# Mutating a minibinder against a polysaccharide deacetylase family protein

The target is a polysaccharide deacetylase family protein from Paracoccaceae.

Target sequence: MSQVHRVQTVSECYSLSFDDGPDPNLTPRLLDHLRQFQARATFFVIGEKAIRHPDLIKCIVEQGHEIGNHSYSHPYMLKLSDGELLRQIDRTQYAVFDACGRWPTLFRAPHGRMKKHQRTMLEFNRQIKCCYWSLDPKDWRDQDAAIIASRIVGEVRRGDIVLTHDVLETSVNGVQDALQAIEASDLQSIPISELMQLGEVITEPEEGRSDFEPLSSISAGTSF

Starting minibinder: MKLYKLIESITDKEYDELNKIFNKNKEKLIKKGLVKKHLNDYEYYMTVMYKFFELILEKLKEKK

The predicted pose of the binder on its target:
């Protein structure tokens, strides 16, 4: 109900998203890449990092991107009491608001894990929707820019929400390579909240989406 | 003081109590009608909650 995995749409739009930032070195590079290709995205930021880099938060918003909430300290959500969960969310909401005057409307759980009760509590008490993804290039597991780019380019479709991490250099480079490769297509990255306005929000994961082979089981020099 | 710092200074139990007080009064606080057409409902709700928490926590800090 409150879960966002993808959007069923006829529009030639998808959403790049980035967890765990902002990173003072990598996030500015990513912003330059996104601007080069006129792409806009959603950044699920960690509150501790947001308070260290409020100018980056402001820059992300001013360049037309969306800020989402990725907790304050990236804890394992399943171990939190209700009060600690709300505090994790609220501290990040306040840090982002103080930096840029915007209230995040989307939350992505650390490790992609939350209890159903926790999702319901956020929606009811904070009017925040939990955001997942429909395309996971496994950038954390397989840290190779060419492989990450190949997985995005080979699978991305209109309505997809793509999970990546702007704290990994290979992800930043892989996204640049993916944007370069799809530049001639009509497919455009937009913030998740805008994507959600273009069609029916799909609240369940898609079965049978590609299981990418682990990097350790293939030759890195032959895979892309 | 910024609110994200103020809420660090209280216990989880105190924060739970603050949330209970807000939830009991939120419909009254939201119904005040102070912002009519330039904030959507979500932004208005969050701004009301922010101001309420800020006010209460600043008063608590003054008593310490």
């Amino acid at each position: 109900m409150s879960q966002v995995h993808r959007v069923q749409t006829v529009s030639e739009c998808y959403s790049l998203s980035f967890d765990d930032g902002p990173d003072p070195n990598l996030t500015p590079r990513l912003l330059d890449h996104l601007r080069q290709f006129q792409a806009r995205a959603t950044f699920f930021v960690i509150g501790e990092k947001a308070i260290r880099h409020p100018d980056l938060i402001k820059c992300i918003v001013e360049q037309g991107h969306e800020i989402g909430n990725h907790s304050y300290s990236h804890p394992y959500m399943l171990k939190l009491s209700d009060g600690e969960l709300l505090r994790q969310i609220d501290r990040t909401q306040y840090a982002v608001f103080d930096a840029c005057g915007r209230w995040p409307t989307l939350f992505r759980a650390p490790h992609g894990r939350m209890k159903k009760h926790q999702r319901t509590m956020l929606e009811f008490n904070r009017q925040i929707k939990c955001c997942y993804w429909s395309l996971d290039p496994k950038d954390w597991r397989d840290q190779d820019a060419a492989i990450i780019a190949s997985r995005i380019v080979g699978e991305v479709r209109r309505g997809d929400i793509v999970l990546t991490h702007d704290v990994l250099e290979t992800s930043v480079n892989g996204v640049q390579d993916a944007l370069q490769a799809i530049e001639a297509s009509d497919l455009q990255s937009i913030p998740i909240s805008e994507l959600m306005q273009l069609g029916e929000v799909i609240t369940e994961p898609e079965e049978g989406r590609s299981d990418f082979e682990p990097l350790s089981s293939i030759s890195a020099g032959t895979s892309f | 003081m910024k609110l994200y710092k103020l809420i660090e200074s209280i216990t989880d139990k105190e924060y739970d109590e603050l949330n209970k007080i807000f939830n009991k009064n939120k419909e009254k606080l939201i119904k005040k009608g102070l912002v009519k057409k330039h904030l959507n409902d979500y932004e208005y709700y969050m701004t009301v909650m922010y101001k309420f928490f800020e006010l209460i926590l600043e008063k608590l800090k003054e008593k310490k």

All structures and outcomes here are computed predictions, and none has been measured in the lab.

## Trial 1: M49R

The starting design is our first template, the best design so far. Its Met49, in helix 3, rests against target Arg126. The predicted effect of M49R is reduced target engagement.

The variant has no reliable pose. Placing two arginines together may be costly in this particular design, though no contacts confirm that.

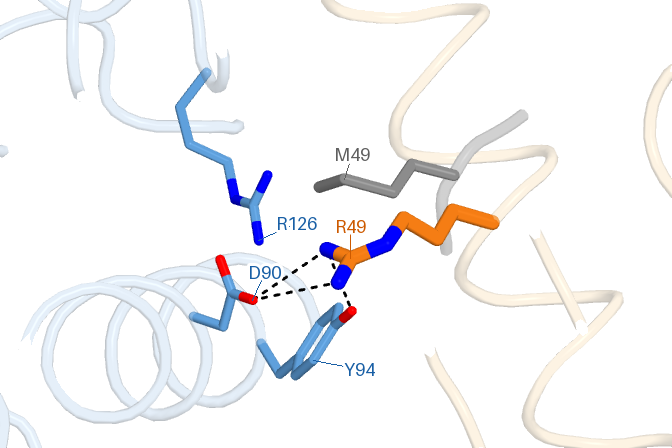
M49R near target Asp90, Tyr94 and Arg126, with the old side chain gray, the new one orange and target residues blue. Each close-up shows one of several predicted models, with close polar atoms joined by dashes; the text goes by what most predictions agree on, which may be fewer bonds.

## Trial 2: Y45L

Binder Tyr45, in helix 3, hydrogen bonds to the backbone of target Asn125 and lies against Arg126 and Gln127. With Y45L in place, predicted binding falls.

Leucine keeps only the Gln127 contact. Losing a polar group beside these polar residues may outweigh the new contacts of binder Tyr4 and Asp16 with target Arg91 and Gly83.

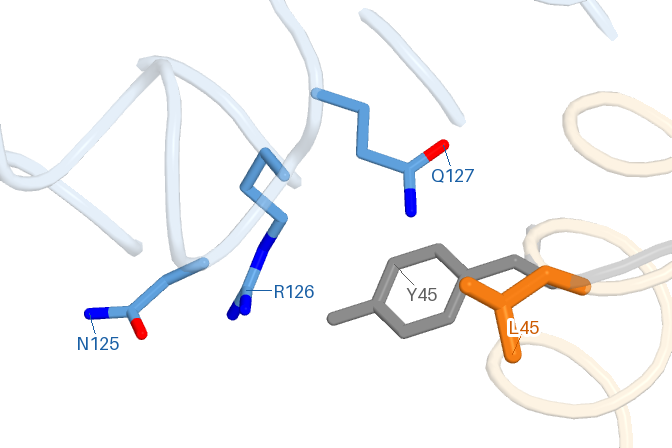
Y45L beside target Asn125, Arg126 and Gln127.

## Trial 3: I7Q

Binder Ile7, in helix 1, nestles against target Arg91 and Tyr94 while its backbone hydrogen bonds to Arg87. For I7Q, computed affinity declines from the template.

No dependable pose emerges. Polar glutamine is probably a poor match for a surface formed by a tyrosine ring and an arginine's hydrocarbon stem.

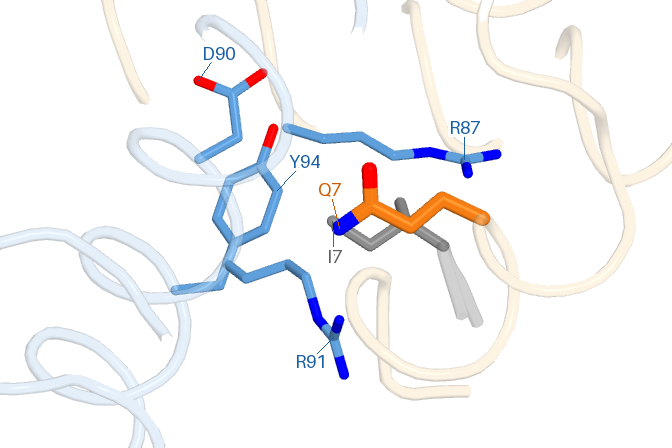
I7Q among target Arg87, Asp90, Arg91 and Tyr94.

## Trial 4: Y45E

This mutation puts an acid in place of binder Tyr45, the ring touching target Asn125, Arg126 and Gln127. If tested, Y45E is expected to come out ahead of the template, and it is carried forward.

Glu45 trades the old contacts for a hydrogen bond to target Gln127, while binder Tyr42 stops packing against target Pro104. A polar, negative side chain may suit the neighborhood of target Arg126 better than leucine does.

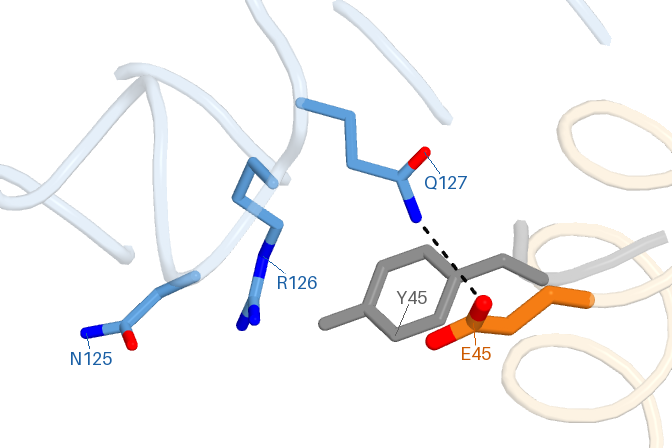
Y45E beside target Asn125, Arg126 and Gln127.

## Trial 5: I10Y/D12L/E45L

The binder holds target Arg87 through the backbone of loop residue Ile10 and a salt bridge from helix 2's Asp12, which also sits near the like-charged target Glu84. Binder Glu45 bonds to target Gln127. The prediction is that I10Y/D12L/E45L greatly weakens binding.

The binder cannot be placed with confidence. Losing the salt bridge and the Gln127 bond is a plausible cause, but the mutations cannot be judged separately.

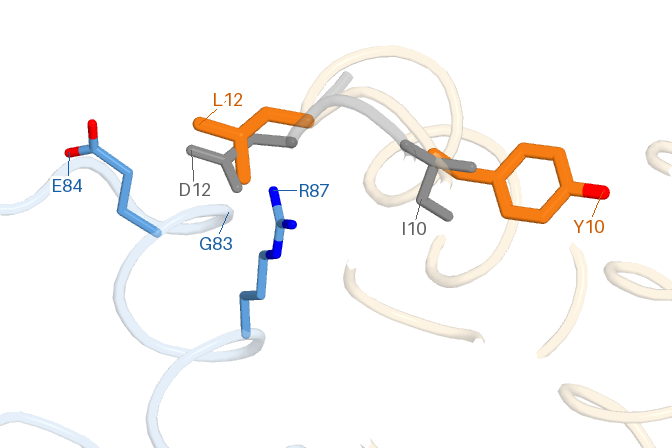
D12L and I10Y near target Gly83, Glu84 and Arg87.

## Trial 6: E8I/I10V/D16L

Binder Glu8, in helix 1, forms a salt bridge with target Arg91. The binder's Ile10 backbone bonds to target Arg87, and its Asp16, in helix 2, grazes target Gly83. E8I/I10V/D16L seems to hurt modelled binding badly.

The pose is uncertain. Isoleucine cannot pair with a charge, making the lost bridge a suspect, although the other mutations may contribute.

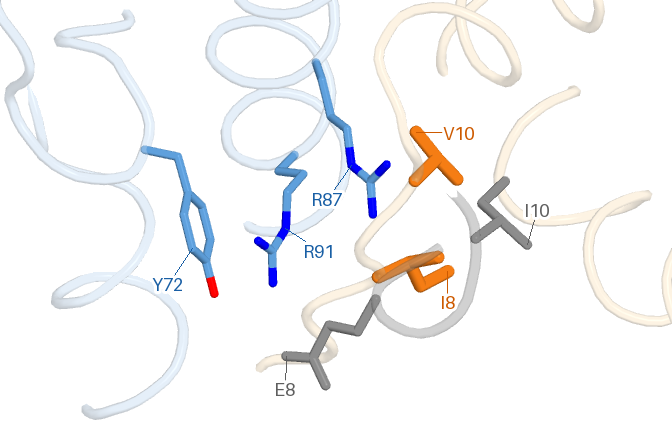
E8I and I10V, overlaid on the earlier design's pose, with target Tyr72, Arg87 and Arg91.

## Trial 7: M46N

Binder Met46, in helix 3, leans on Trp103 in a target loop. M46N improves predicted target engagement and joins Y45E in the template.

The smaller, polar asparagine still touches Trp103, and binder Tyr42 again packs against target Pro104. Binder Glu45 loses its bond to target Gln127, and binder Met49 its packing on target Arg126. A shorter side chain may let the helix settle against the loop, but the contacts do not clearly explain the gain.

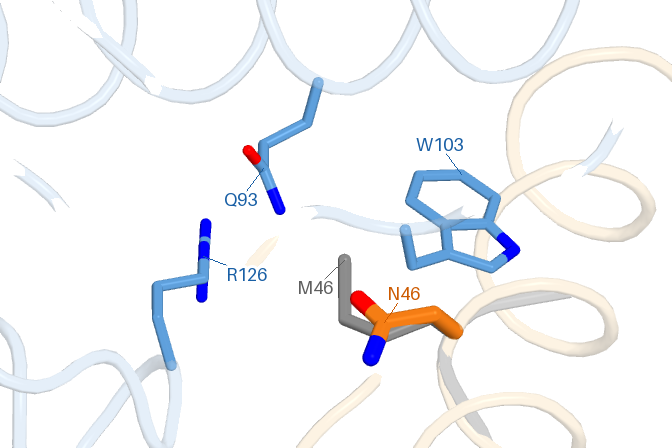
M46N with target Gln93, Trp103 and Arg126.

## Trial 8: Y42F

Binder Tyr42, in helix 3, fits against target Trp103, Pro104, Thr105 and Gln127, hydrogen bonding to Gln93 and the Pro104 backbone. With its hydroxyl removed by Y42F, computed binding drops.

Phenylalanine preserves the packing but loses those hydrogen bonds, suggesting that the hydroxyl adds something the ring alone cannot.

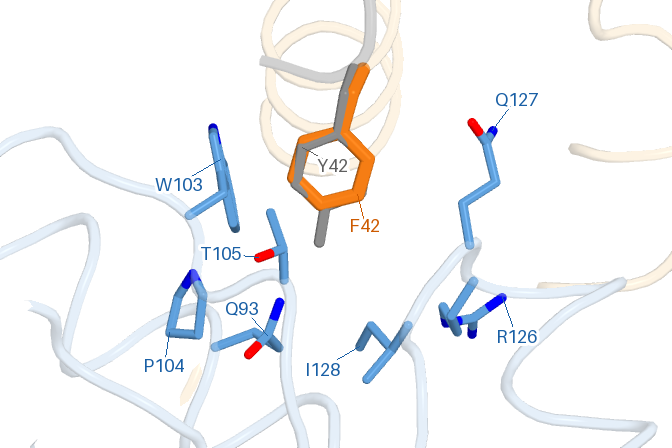
Y42F among target Gln93, Trp103, Pro104, Thr105 and Gln127.

## Trial 9: Y50V

Binder Tyr50, in helix 3, meets the target's aromatic Tyr94, Phe97 and Trp103 and hydrogen bonds to Asp98. Predicted affinity for Y50V shows a steep decline from the template.

Valine still touches target Tyr94 and Trp103 but misses Phe97 and Asp98. It is probably too short to span this patch, and it has no hydroxyl to offer the acid.

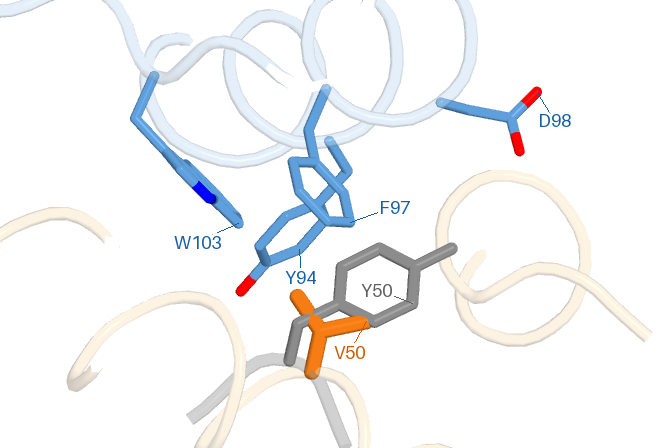
Y50V facing target Tyr94, Phe97, Asp98 and Trp103.

## Trial 10: L3R/E45Q/Y50F

Binder Leu3, in helix 1, contacts target Tyr94, and binder Glu45 now only brushes target Gln127. Binder Tyr50 spans the aromatic patch and bonds to target Asp98. In a test, L3R/E45Q/Y50F would be expected to finish far behind the template.

There is no trustworthy pose. Adding charge at a hydrophobic contact, neutralizing an acid and removing a bonding hydroxyl could each play a part.

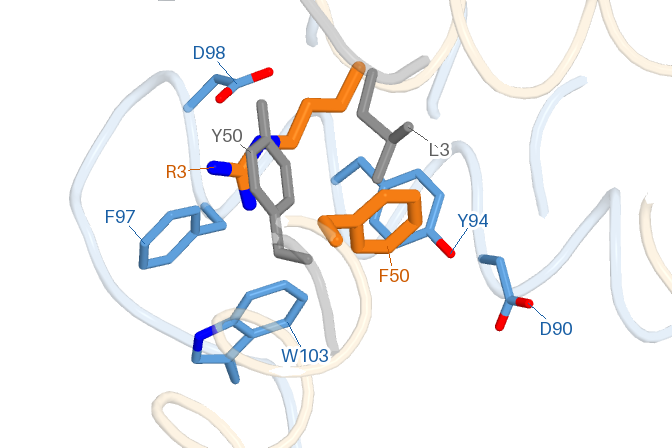
Y50F and L3R, overlaid on the earlier design's pose, with target Tyr94, Phe97, Asp98 and Trp103.

## Trial 11: Y15L/D16L/M49R

Binder Tyr15, in helix 2, lies against target Arg87 and Asp90 and hydrogen bonds to Asp90 and Tyr94. Binder Asp16 has no consistent partner, and Met49 just reaches target Tyr94. The forecast is that Y15L/D16L/M49R strengthens binding, so all three enter the template.

Leu15 contacts target Leu86 and Arg87, Leu16 covers target Asp82 and Gly83, and Arg49 lies against target Arg126 despite their like charges. Binder Asn19 gains contacts with target Leu86 and Asn125, while binder Tyr42 loses its bond to target Gln93.

Closer packing along helix 2 may explain the gain, though no mutation is isolated. M49R alone lowers predicted binding in the starting design, so either its effect depends on context or the leucines outweigh its cost.

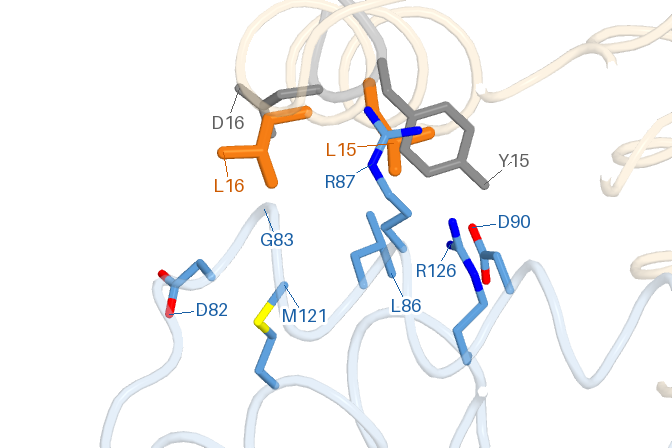
Y15L and D16L along target Asp82, Gly83, Leu86, Arg87 and Asp90.

## Trial 12: E8L/N19S/Y42F

Binder Glu8 pairs with target Arg91, and binder Tyr42 bonds to the target's Pro104 backbone. In helix 2, binder Asn19 touches target Leu86 and hydrogen bonds to Asn125 and Arg126. E8L/N19S/Y42F appears to do heavy damage to predicted binding.

Leu8 touches Arg91 without a salt bridge, Ser19 finds no lasting partner, and Phe42 loses Pro104, though its backbone bonds to target Gln127. The lost polar interactions probably add up.

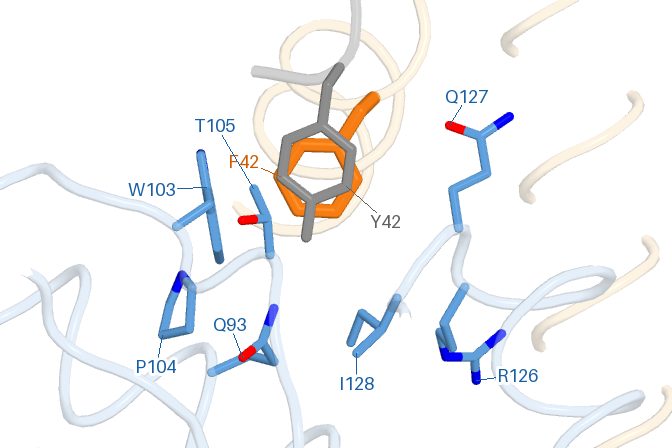
Y42F with target Trp103, Pro104, Thr105 and Gln127.

## Trial 13: N19S/Y42F/F53Q

The binder's hydrogen-bonding Asn19 and Tyr42 change again, now alongside helix 3's Phe53, which only skims target Asp90, Tyr94 and Arg126. The computed effect of N19S/Y42F/F53Q is sharply reduced engagement.

No convincing pose is found. Lost hydrogen bonds could matter, as could the missing ring at position 53, and this trial cannot separate them.

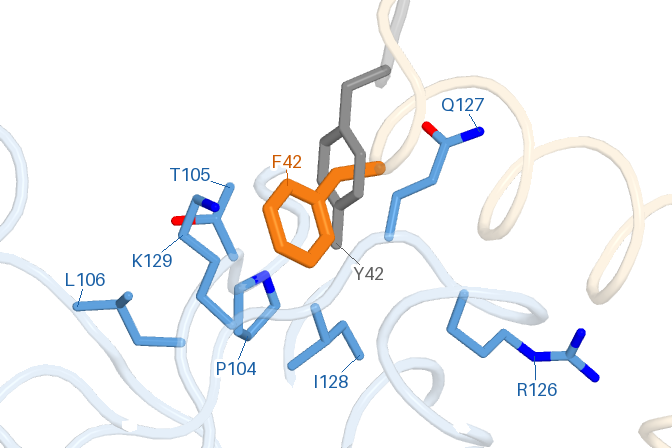
Y42F, overlaid on the earlier design's pose, near target Pro104, Thr105, Arg126 and Gln127.

## Trial 14: F53Q

Here binder Phe53, with its glancing target contacts, changes alone. With F53Q in place, modelled binding plunges.

The pose is again unreliable, so this mutation is enough to unsettle it. The faint contacts do not explain the loss. Perhaps the ring supports the binder's own hydrophobic core.

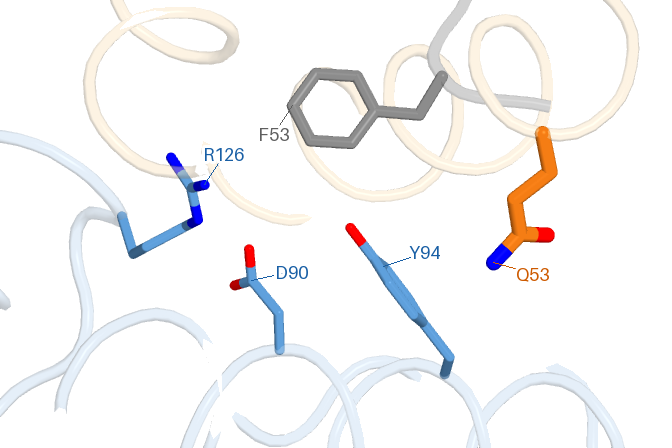
F53Q, overlaid on the earlier design's pose, with target Asp90, Tyr94 and Arg126.

## Trial 15: T47L

Binder Thr47, in helix 3, hydrogen bonds to target Trp103. For T47L, predicted affinity is far below the template's.

Leucine makes no stable target contact. Binder Tyr50 also loses its bond to target Asp98, and binder Tyr4 its backbone bond to target Arg91, despite some new packing elsewhere. A small polar residue here may keep the wider interface aligned.

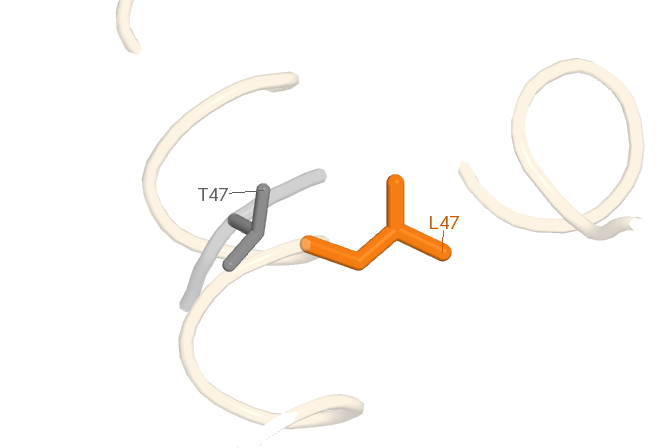
T47L, with the old binder overlaid on the new pose and no target residue close enough to draw.

## Trial 16: K26L/T47Y/Y50W

Binder Lys26, in helix 2, lightly touches target Gln127, while binder Thr47 and Tyr50 bond to target Trp103 and Asp98, respectively. If tested, K26L/T47Y/Y50W is predicted to trail the template by a wide margin.

The binder's placement is unresolved. Enlarging two side chains a helical turn apart may crowd the aromatic patch, though no single mutation can be blamed.

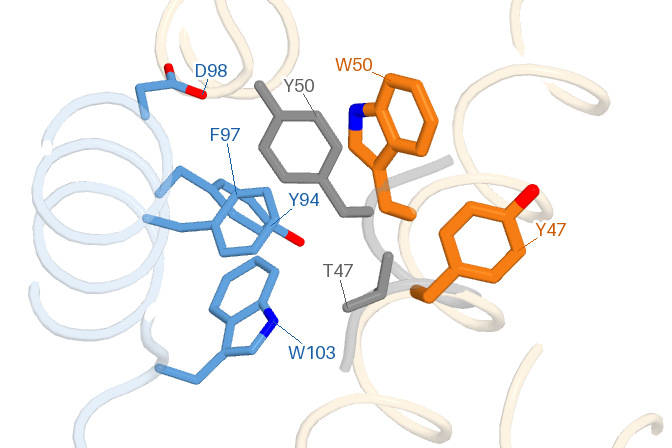
Y50W and T47Y beside target Tyr94, Phe97, Asp98 and Trp103.

## Trial 17: E8A/T11V/K26R

Binder Glu8 bridges to target Arg91, the backbone of binder loop residue Thr11 bonds to target Arg87, and binder Lys26 grazes target Gln127. The expectation is that E8A/T11V/K26R weakens binding severely.

No firm pose is available to interpret. Every variant lacking Glu8 fares much worse, which hints at the salt bridge, but each also carries other mutations.

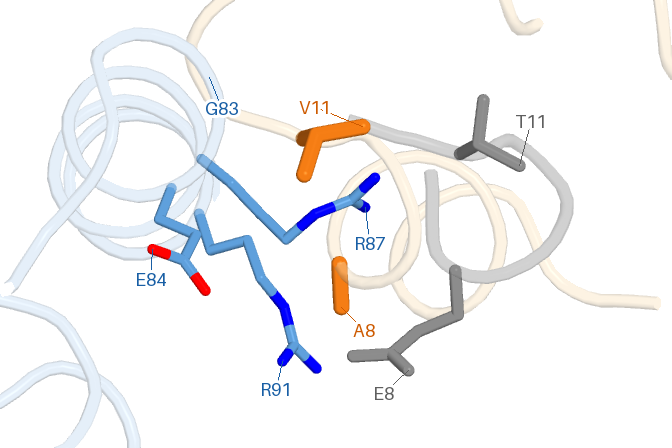
E8A and T11V, overlaid on the earlier design's pose, near target Gly83, Glu84, Arg87 and Arg91.

## What this target wants from a binder

The best design comes from trial 11 and carries Y15L/D16L/Y45E/M46N/M49R. It is predicted to bind far better than the start, with a confidently modelled interface.

Final sequence: MKLYKLIESITDKELLELNKIFNKNKEKLIKKGLVKKHLNDYEYENTVRYKFFELILEKLKEKK

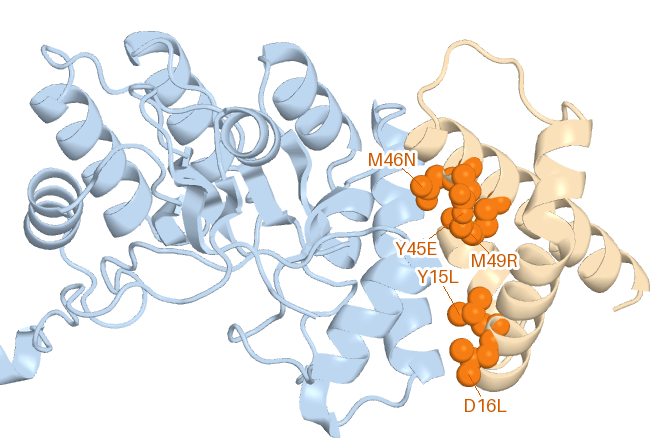
The final complex, with the target pale blue, the binder pale orange and side chains that differ from the start as orange spheres.

Along the target helix from Asp82 to Asp98, the predictions favor hydrophobic packing flanked by acids. Binder Leu3 and Ile7 cover target Tyr94, while binder Glu8 and Asp12 pair with target Arg91 and Arg87. The binder backbone at positions 7, 10 and 11 also holds Arg87. Leucines at binder positions 15 and 16 extend the packing, though their apparent benefit is seen only together with Arg49.

Around the target's Trp103 loop and aromatic patch, the predictions favor tyrosines at binder positions 42 and 50, supplying both rings and hydroxyls, with small polar Asn46 and Thr47 between them. Near target Asn125 to Gln127, they favor glutamate at binder position 45, and the best design keeps its hydrogen-bonding Asn19.

The predictions argue against glutamine at binder positions 7 and 53, leucine at 45 and 47, removing the Tyr42 hydroxyl and shrinking Tyr50. Giving up the binder's Glu8 or Asp12 salt bridge also looks risky, although that evidence comes only from combined mutations.